# Side-chain swaps in a nanobody against an ArsR/SmtB family regulator

The target is a metalloregulator ArsR/SmtB family transcription factor from Alteromonadaceae.

Target sequence: MKMQTEHFFRCLADPVRLNLVLLLMHNSNKGELCSCELAEVLNEKLSTVSRHLVLLRNKGIVKENRHELWLYYQMSDELPSWAQDILNSCYQGNQHRLLALPALFQGKGEQRLCS

Starting nanobody, numbered sequentially along the chain: EVQLVESGGGLVQPGGSLRLSCTTSTSASSIIVMGWYRQAPGKQRELVASITREGSTYYADSMKGRFTISRDNARNTVFLEMNNLTTEDTAVYYCNAVLQERRVGYVSYWGQGTQVTVSS

Here is the predicted structure of the unmutated complex.
């Protein structure tokens, strides 16, 4: 599906959704993360994070994978080049937002399952 | 995997200065952001300073004016110059490097840390 530019920016114009995207970009060596891990790192309610992840998935910004009973998220492989360039510039200019998050991942590939 | 090695820590008197170094196993030009963090006993790890590949710097408010971060790309090294140190600067100082490993994916690497102790 081709991504509408205005919809991309509207979707990212939310502090929680922007932080979710930056966090998924920052922890790429873990592969995918489940909603409870994301909620824990962001110190947000699981229900809030899950709703935002669905919005991000529906716009094609992240992708969702099922592993038995659990849903996992990662950055979409189908992002157009212009969107990737914007997100990379955003990430590089916004490192300080990640510094305020508790218990950042250690760069190791262990995952926790979510309910 | 990227290895980071910190050096330059030690014991120093209040008002003194130290220069920390962090050498990376990969080219400094490949690293998007490097930073120094510290962790005092019983406290959370906190950012001290960071520097982007382009040379833009960021400092935590409590460190402004006393600490300077810089890069030497030829030596794959980042430095933290710490001046006018107080006992409240006593901590383990960690080097951090962020590299791009996927099209929209980044990975953070950490050093083992170097002890800085400020006491009379």
């Amino acid at each position: 599906m081709k991504m509408q530019t205005e919809h991309f920016f509207r979707c990212l114009a939310d502090p929680v959704r922007l932080n979710l995207v930056l966090l998924l970009m920052h922890n790429s060596n873990k592969g995918e993360l489940c909603s409870c891990e994301l909620a824990e790192v962001l110190n947000e309610k699981l229900s809030t994070v899950s709703r935002h992840l669905v919005l991000l998935r529906n716009k094609g910004i992240v992708k969702e994978n099922r592993h038995e009973l659990w849903l996992y998220y990662q950055m979409s492989d189908e992002l157009p080049s212009w969107a990737q360039d914007i997100l990379n510039s955003c990430y590089q200019g916004n490192q300080h937002r990640l510094l305020a998050l508790p218990a950042l991942f250690q760069g190791k590939g262990e995952q926790r399952l979510c309910s | 995997e990227v290895q980071l090695v910190e050096s330059g820590g030690g014991l120093v008197q209040p008002g003194g200065s130290l220069r920390l170094s962090c050498t990376t196993s990969t080219s400094a030009s490949s690293i998007i952001v490097m930073g120094w963090y510290r962790q005092a006993p019983g406290k959370q790890r906190e950012l001290v300073a960071s520097i982007t590949r382009e040379g833009s710097t960021y400092y935590a408010d409590s460190m402004k004016g006393r600490f300077t971060i810089s890069r030497d790309n030829a030596r794959n090294t980042v430095f933290l110059e710490m001046n006018n140190l107080t006992t409240e600067d006593t901590a383990v100082y960690y080097c951090n490097a962020v590299l791009q490993e996927r099209r929209v994916g980044y990975v953070s690497y950490w050093g083992q840390g170097t002890q800085v102790t400020v006491s009379s």

All structures and binding effects described here are computed predictions, not experimental measurements.

## The CDR3 loop

The first design makes the swap G105F in CDR3, where the binder's glycine only grazes target Met25 and Ser28. What G105F does to predicted binding is strengthen it. The new ring rests on target Met75, and the neighboring binder Arg103 gains a hydrogen bond to the backbone of target Ser81. Covering a hydrophobic side chain that glycine cannot reach probably explains the gain. This design becomes the template, the basis for further swaps.

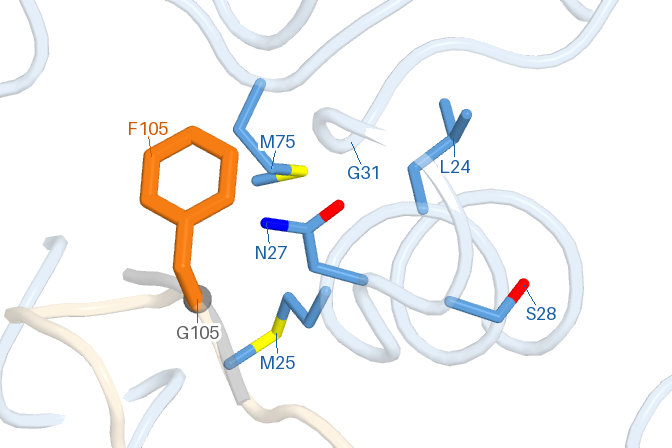
G105F near target Met25, Ser28 and Met75, with the old side chain gray, the new one orange and target residues blue. These views use one predicted model apiece and draw its polar contacts as dashes; the description keeps to bonds found in a majority of the models.

Next comes Y106L+S108Y, also in CDR3. Binder Tyr106 pairs backbones with target Met25, lies against Met25, Tyr91 and Gln92, and hydrogen-bonds to Asn88 and Gln92. Binder Ser108 hydrogen-bonds to target His26. If the binder undergoes these swaps, the complex is expected to form far less readily. Leu106 still touches target Met25 and Tyr91 but has no hydroxyl for Asn88 or Gln92, and the pose shifts. New contacts from binder Tyr108 to target His26, Asn29 and Tyr91 apparently do not compensate.

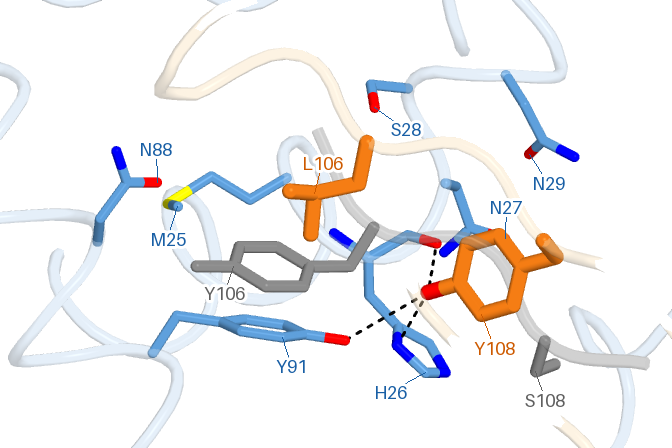
Y106L+S108Y with target Met25, His26, Asn29, Asn88 and Tyr91.

V98F+Y106Q replaces the same tyrosine along with binder Val98, which sits against target Tyr91. The predicted change in binding is a large decrease. No reliable placement emerges, so the contacts cannot explain the result, though crowding at 98 and loss of the ring at 106 are both plausible.

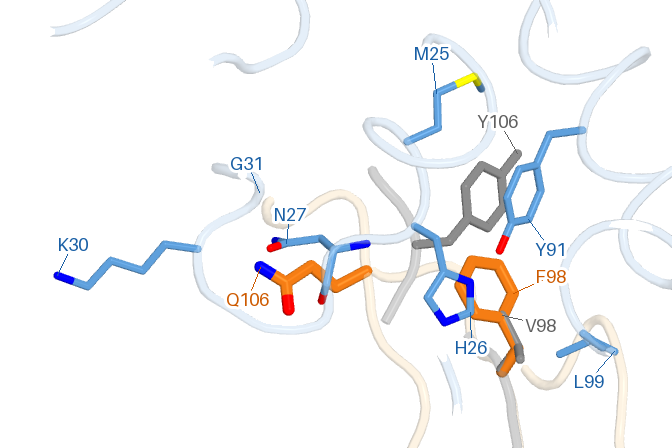
V98F+Y106Q laid onto the template's pose, near target Met25, His26 and Tyr91.

R103V+Y106L removes the tyrosine together with binder Arg103, which bonds to the target's Ser81 backbone, leans on Gln84 and forms a salt bridge with Asp85. This form of the binder is predicted to grip the target less tightly. In a shifted pose, Val103 meets target Gln84 and Asn88, while Leu106 again lacks the bonds to Asn88 and Gln92. Both swaps remove polar groups, and either could be responsible.

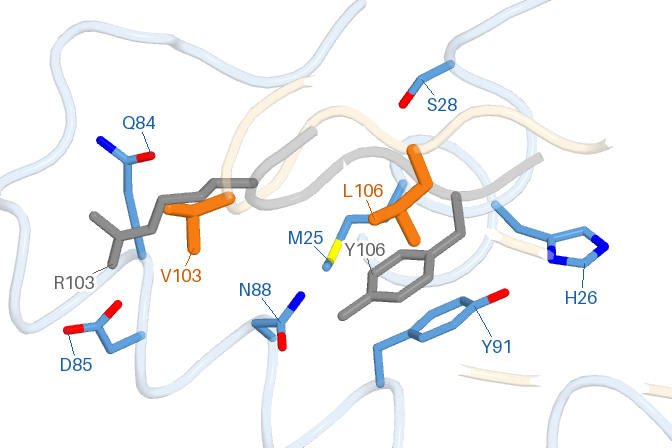
R103V+Y106L with target Met25, Gln84, Asp85, Asn88 and Tyr91.

## CDR3 and its neighboring loops

R53D reverses the charge of a CDR2 residue that only brushes target Gln92. For R53D, computed binding is lower. Asp53 finds no lasting partner, and a framework contact between binder Gln44 and target Pro102 disappears. The arginine's length or charge may matter, but these contacts explain little.

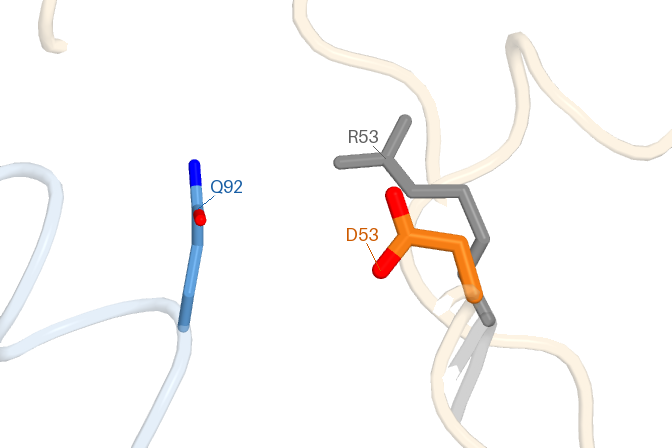
R53D beside target Gln92.

T52Q+R53H+Q100A+Y106W combines a swap of binder Tyr106 with three at the margins: binder Thr52 lightly touches target Gln95, binder Arg53 grazes Gln92, and binder Gln100 skims Asn88 and Gln92. What the set does to modelled binding is weaken it sharply. The binder takes up no dependable pose. Tryptophan, bulkier than tyrosine and lacking its hydroxyl, is a suspect, but the swaps cannot be separated.

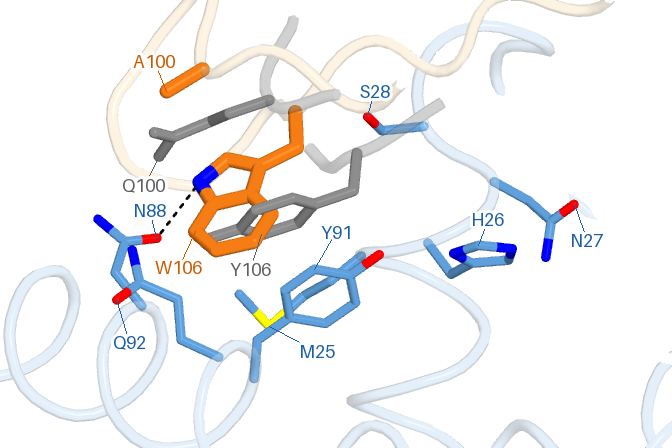
Q100A and Y106W near target Met25, Asn88, Tyr91 and Gln92.

V98Y+V104H replaces two CDR3 valines. Binder Val98 contacts target Tyr91, while binder Val104 nestles against target Met25 and Gln84 and bonds through its backbone to Asn88. With these swaps, the complex is predicted to form much less readily. The binder docks differently, with Tyr98 reaching target Met25, Gln84, Asn88 and Tyr91, and His104 left skimming target Asp77 and Ser81. The tyrosine may take over the site of a polar histidine that suits it poorly.

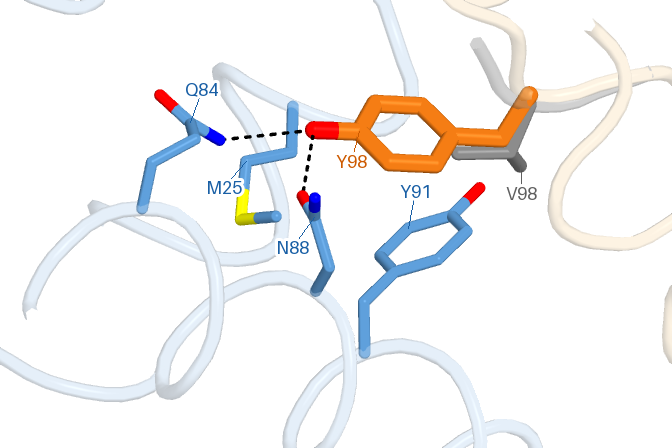
V98Y with target Met25, Gln84, Asn88 and Tyr91, the template laid onto the new pose.

V33T+Y106R alters the binder's CDR1 Val33, which rests on target Gln95, as well as its Tyr106. The computed effect on binding is a steep drop. Thr33 hydrogen-bonds to target Gln95, and Arg106 keeps the tyrosine's links to target Met25, Asn88 and Tyr91. However, target Gln92 loses touch with binder positions 32 and 106, and target Leu99 with binder Tyr37. A flexible arginine may brace this surface less well than a ring.

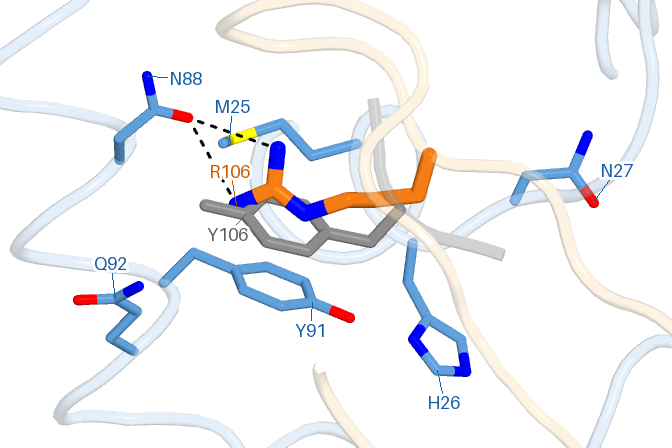
Y106R with target Met25, His26, Asn88, Tyr91 and Gln92.

Y58Q+Q100S+R103K+F105M changes the binder's CDR2 Tyr58, which lies on target His96, along with its marginal Gln100, salt-bridged Arg103 and Phe105, the partner of target Met75. This form is expected to hold the target less tightly. Gln58 bonds to the target's Gly93 backbone, but Ser100 has no stable contact, Lys103 retains only target Gln84, and Met105 leaves target Met75. Several small losses probably add up, and a positive charge at 103 does not by itself preserve the salt bridge.

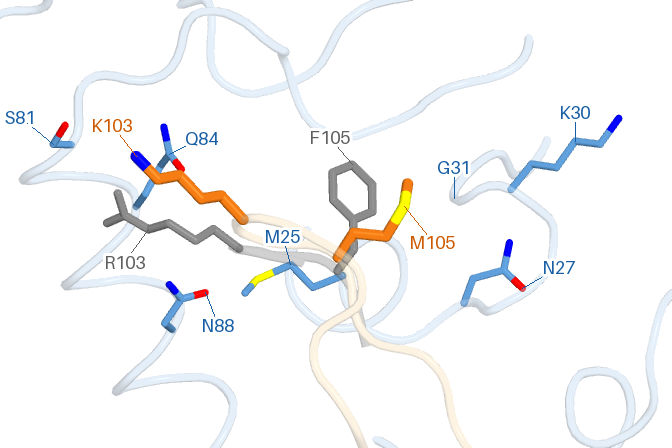
R103K and F105M near target Met25, Gly31, Ser81 and Gln84.

## The stretch from binder position 103 to 107

V104Y+Y106W enlarges both binder residues that press on target Met25. For this pair, predicted binding is far lower. No credible complex is obtained, so the cause is uncertain, but two larger aromatics may overfill the space around that methionine.

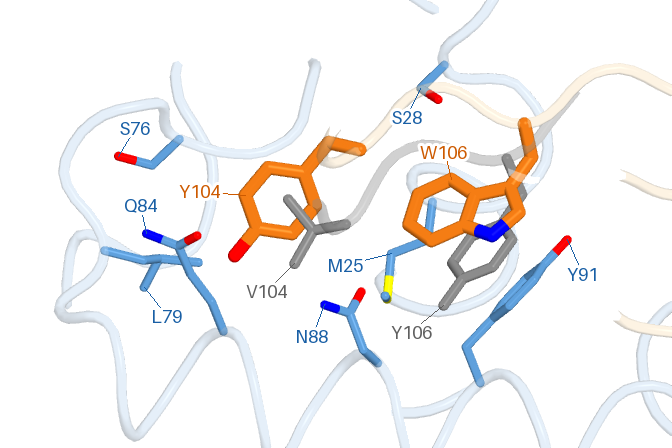
V104Y+Y106W near target Met25, Leu79, Gln84, Asn88 and Tyr91.

F105W+Y106H exchanges adjacent binder rings, the first lying on target Met75 and the second spanning target Met25, Asn88, Tyr91 and Gln92. The swaps greatly weaken predicted binding. Trp105 spreads over target Ser28, Met75, Ser76 and Asp77. His106 holds target Met25 and Tyr91 but no longer bonds to Asn88 or Gln92. As with leucine, a shorter side chain at 106 seems unable to bridge the site.

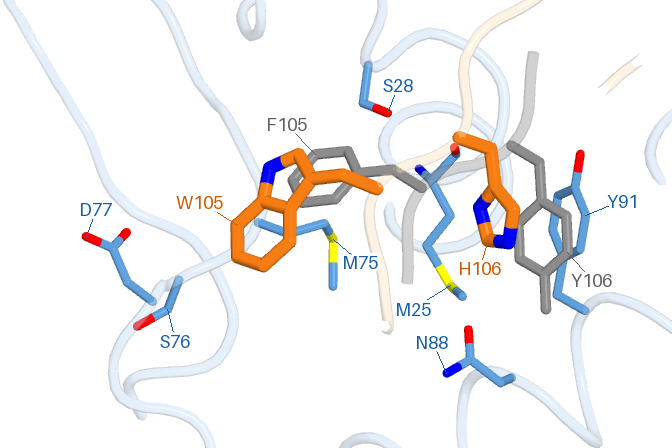
F105W+Y106H with target Met25, Ser28, Met75, Asp77, Asn88 and Tyr91.

R103Y alone replaces the binder arginine that engages target Ser81, Gln84 and Asp85. If the binder carries this swap, the complex is expected to form far less readily. No trustworthy pose results. The salt bridge is necessarily gone, and a rigid, bulky ring may also fit poorly against this polar stretch of the target.

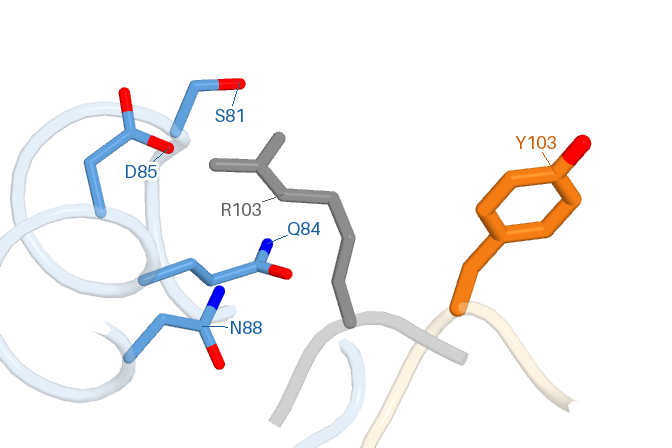
R103Y laid onto the template's pose, beside target Ser81, Gln84, Asp85 and Asn88.

T52N+R103Y repeats that swap and also changes binder Thr52, at the edge of target Gln95. The predicted change in binding is again a large decrease, with no settled pose. Because R103Y does this unaided, little can be learned about Asn52 beyond its failure to offset the loss.

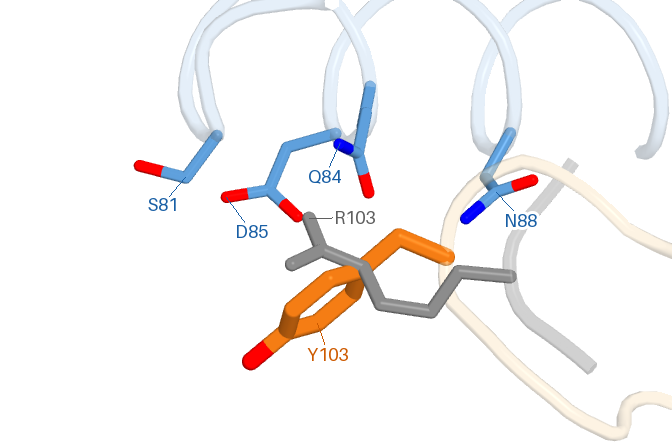
R103Y, from T52N+R103Y, near target Ser81, Gln84, Asp85 and Asn88.

V107T adds a hydroxyl at a binder position with no persistent target contact in the template. The V107T form is predicted to grip the target about as tightly. Thr107 hydrogen-bonds to target Ser28 and touches Asn29, but a bond at the rim may merely replace one to water. The template keeps Val107.

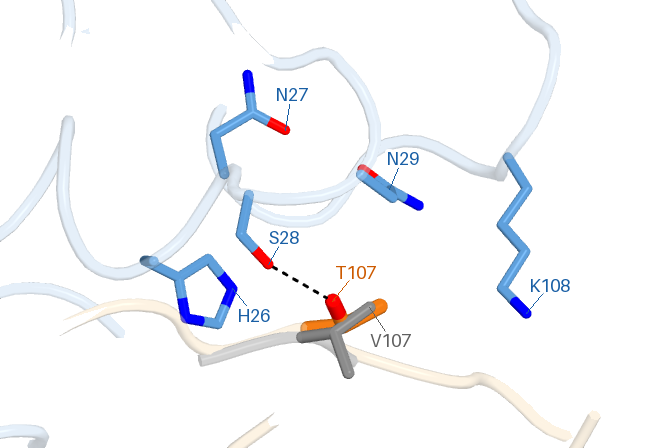
V107T beside target His26, Asn27, Ser28 and Asn29.

## CDR1 and the surface from target Gln84 to Leu99

V33W+V104M enlarges binder Val33, on target Gln95, and binder Val104, on target Met25 and Gln84. For this pair, modelled binding is higher. The pose shifts, and Trp33 covers target Tyr91, Gln92, Gln95 and Leu98. Met104 extends to target Met75, Leu79 and Leu87 while keeping the valine's contacts, and binder Phe105 comes off target Met75. In CDR2, binder Ser50 gains a bond to target Gln95. Both swaps plausibly bury more nonpolar surface, although neither is tested alone. This design becomes the template.

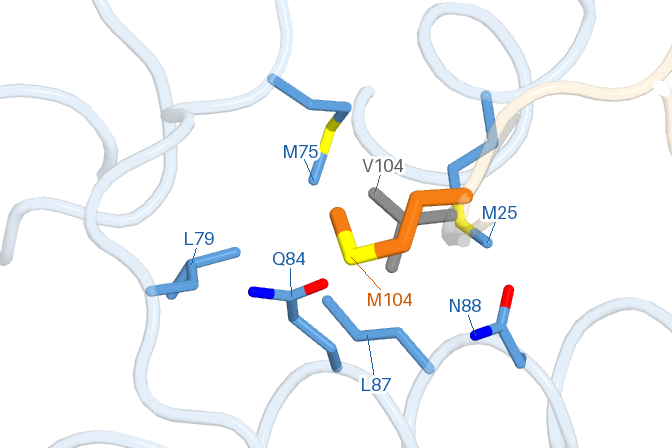
V104M with target Met25, Met75, Leu79, Gln84, Leu87 and Asn88.

A28L+S29F+R103T+S108Q includes two CDR1 residues, binder Ala28 and Ser29, that make no regular target contact. Binder Arg103 engages target Ser81, Gln84 and Asp85, and binder Ser108 bonds to target His26. What these swaps do to predicted binding is strengthen it. Thr103 gives up the salt bridge and hydrogen-bonds to target Gln84 and Asn88, while Gln108 both bonds to and leans on target His26. Binder Trp33, Tyr37 and Ser50 gain contacts with target Leu99, although Leu28 and Phe29 remain clear of the target. The credit cannot be divided, but the salt bridge appears dispensable in this setting. All four swaps enter the template.

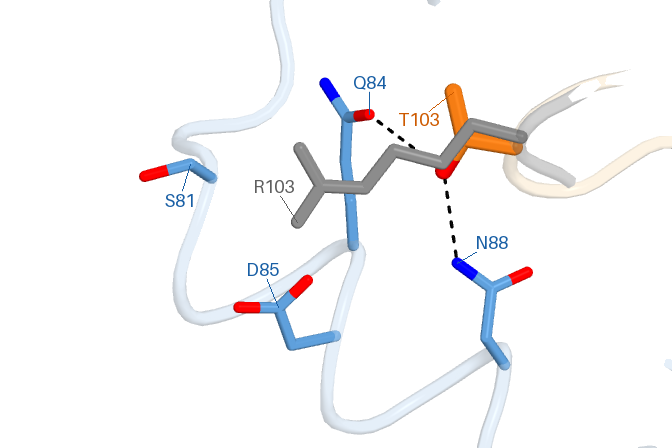
R103T with target Ser81, Gln84, Asp85 and Asn88.

T52P+Y58F+T103L+M104V changes binder Thr52 and Tyr58, which rest on target Gln95 and Leu99 respectively, along with the hydrogen-bonding Thr103 and far-reaching Met104. With these swaps, the complex is predicted to form less readily. Pro52 and Phe58 keep those partners, but Leu103 loses the bonds to target Gln84 and Asn88, and Val104 falls short of target Met75 and Leu79. Binder Tyr37 and Arg53 also lose bonds to target Leu99 and Gln92, respectively. The CDR3 losses are a likely, though unisolated, cause.

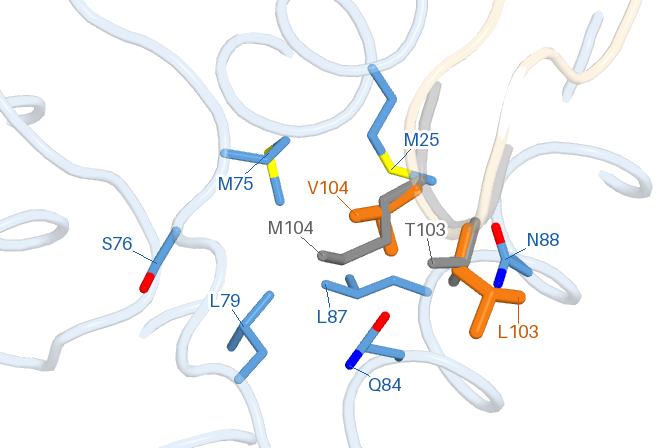
T103L and M104V with target Met25, Met75, Leu79, Gln84, Leu87 and Asn88.

I31L+M34A alters two binder CDR1 residues that have no sustained contact with the target. For this pair, computed binding is essentially steady. Neither new side chain engages the target, which probably explains the lack of effect, and the template is unchanged.

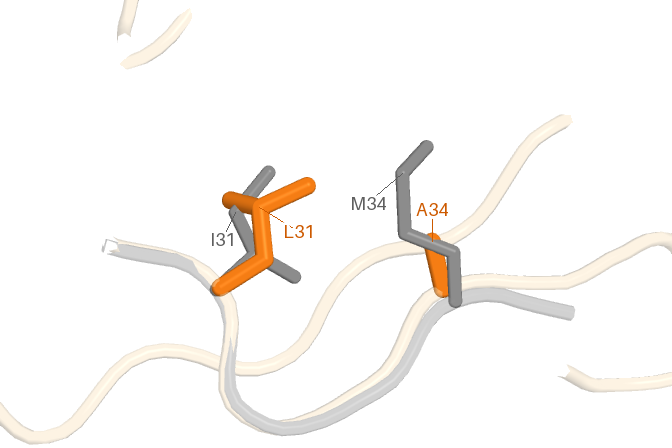
I31L+M34A, with no target residue close enough to be drawn.

## The assembled interface

The best design overall carries A28L+S29F+V33W+R103T+V104M+G105F+S108Q. It is predicted to bind far better than the starting nanobody, with a confidently modelled interface.

Final sequence: EVQLVESGGGLVQPGGSLRLSCTTSTSLFSIIWMGWYRQAPGKQRELVASITREGSTYYADSMKGRFTISRDNARNTVFLEMNNLTTEDTAVYYCNAVLQERTMFYVQYWGQGTQVTVSS

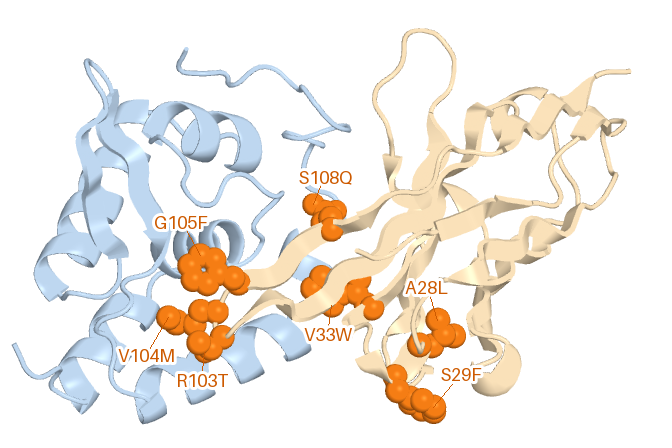
The final complex, with the target pale blue, the binder pale orange and side chains that differ from the start as orange spheres.

The predictions favor a CDR3 anchored by Tyr106, whose ring and hydroxyl link target Met25 to Asn88, Tyr91 and Gln92. Every design that replaces it fares worse, although each also carries other swaps. They favor a long, flexible, nonpolar residue at binder position 104, such as methionine, to reach target Met25, Met75, Leu79 and Leu87. Position 103 suits a hydrogen-bonding side chain, with threonine meeting target Gln84 and Asn88, and glutamine at 108 suits target His26. Phenylalanine at binder position 105 improves on glycine, though it has no steady target contact in the final model.

Outside CDR3, the predictions favor a broad aromatic at binder position 33, covering target Tyr91, Gln95, Leu98 and Leu99. Binder Tyr37, Leu47, Ser50 and Tyr58 gather around target Leu99, and binder Arg53 bonds to target Gln92.

The clearest swaps to avoid are tyrosine at binder position 103 and aspartate at 53, each unfavorable on its own. Rings at binder positions 98 and 104 are also disfavored, on the weaker evidence of combined swaps, and the changes tried at 31, 34 and 107 bring no predicted gain.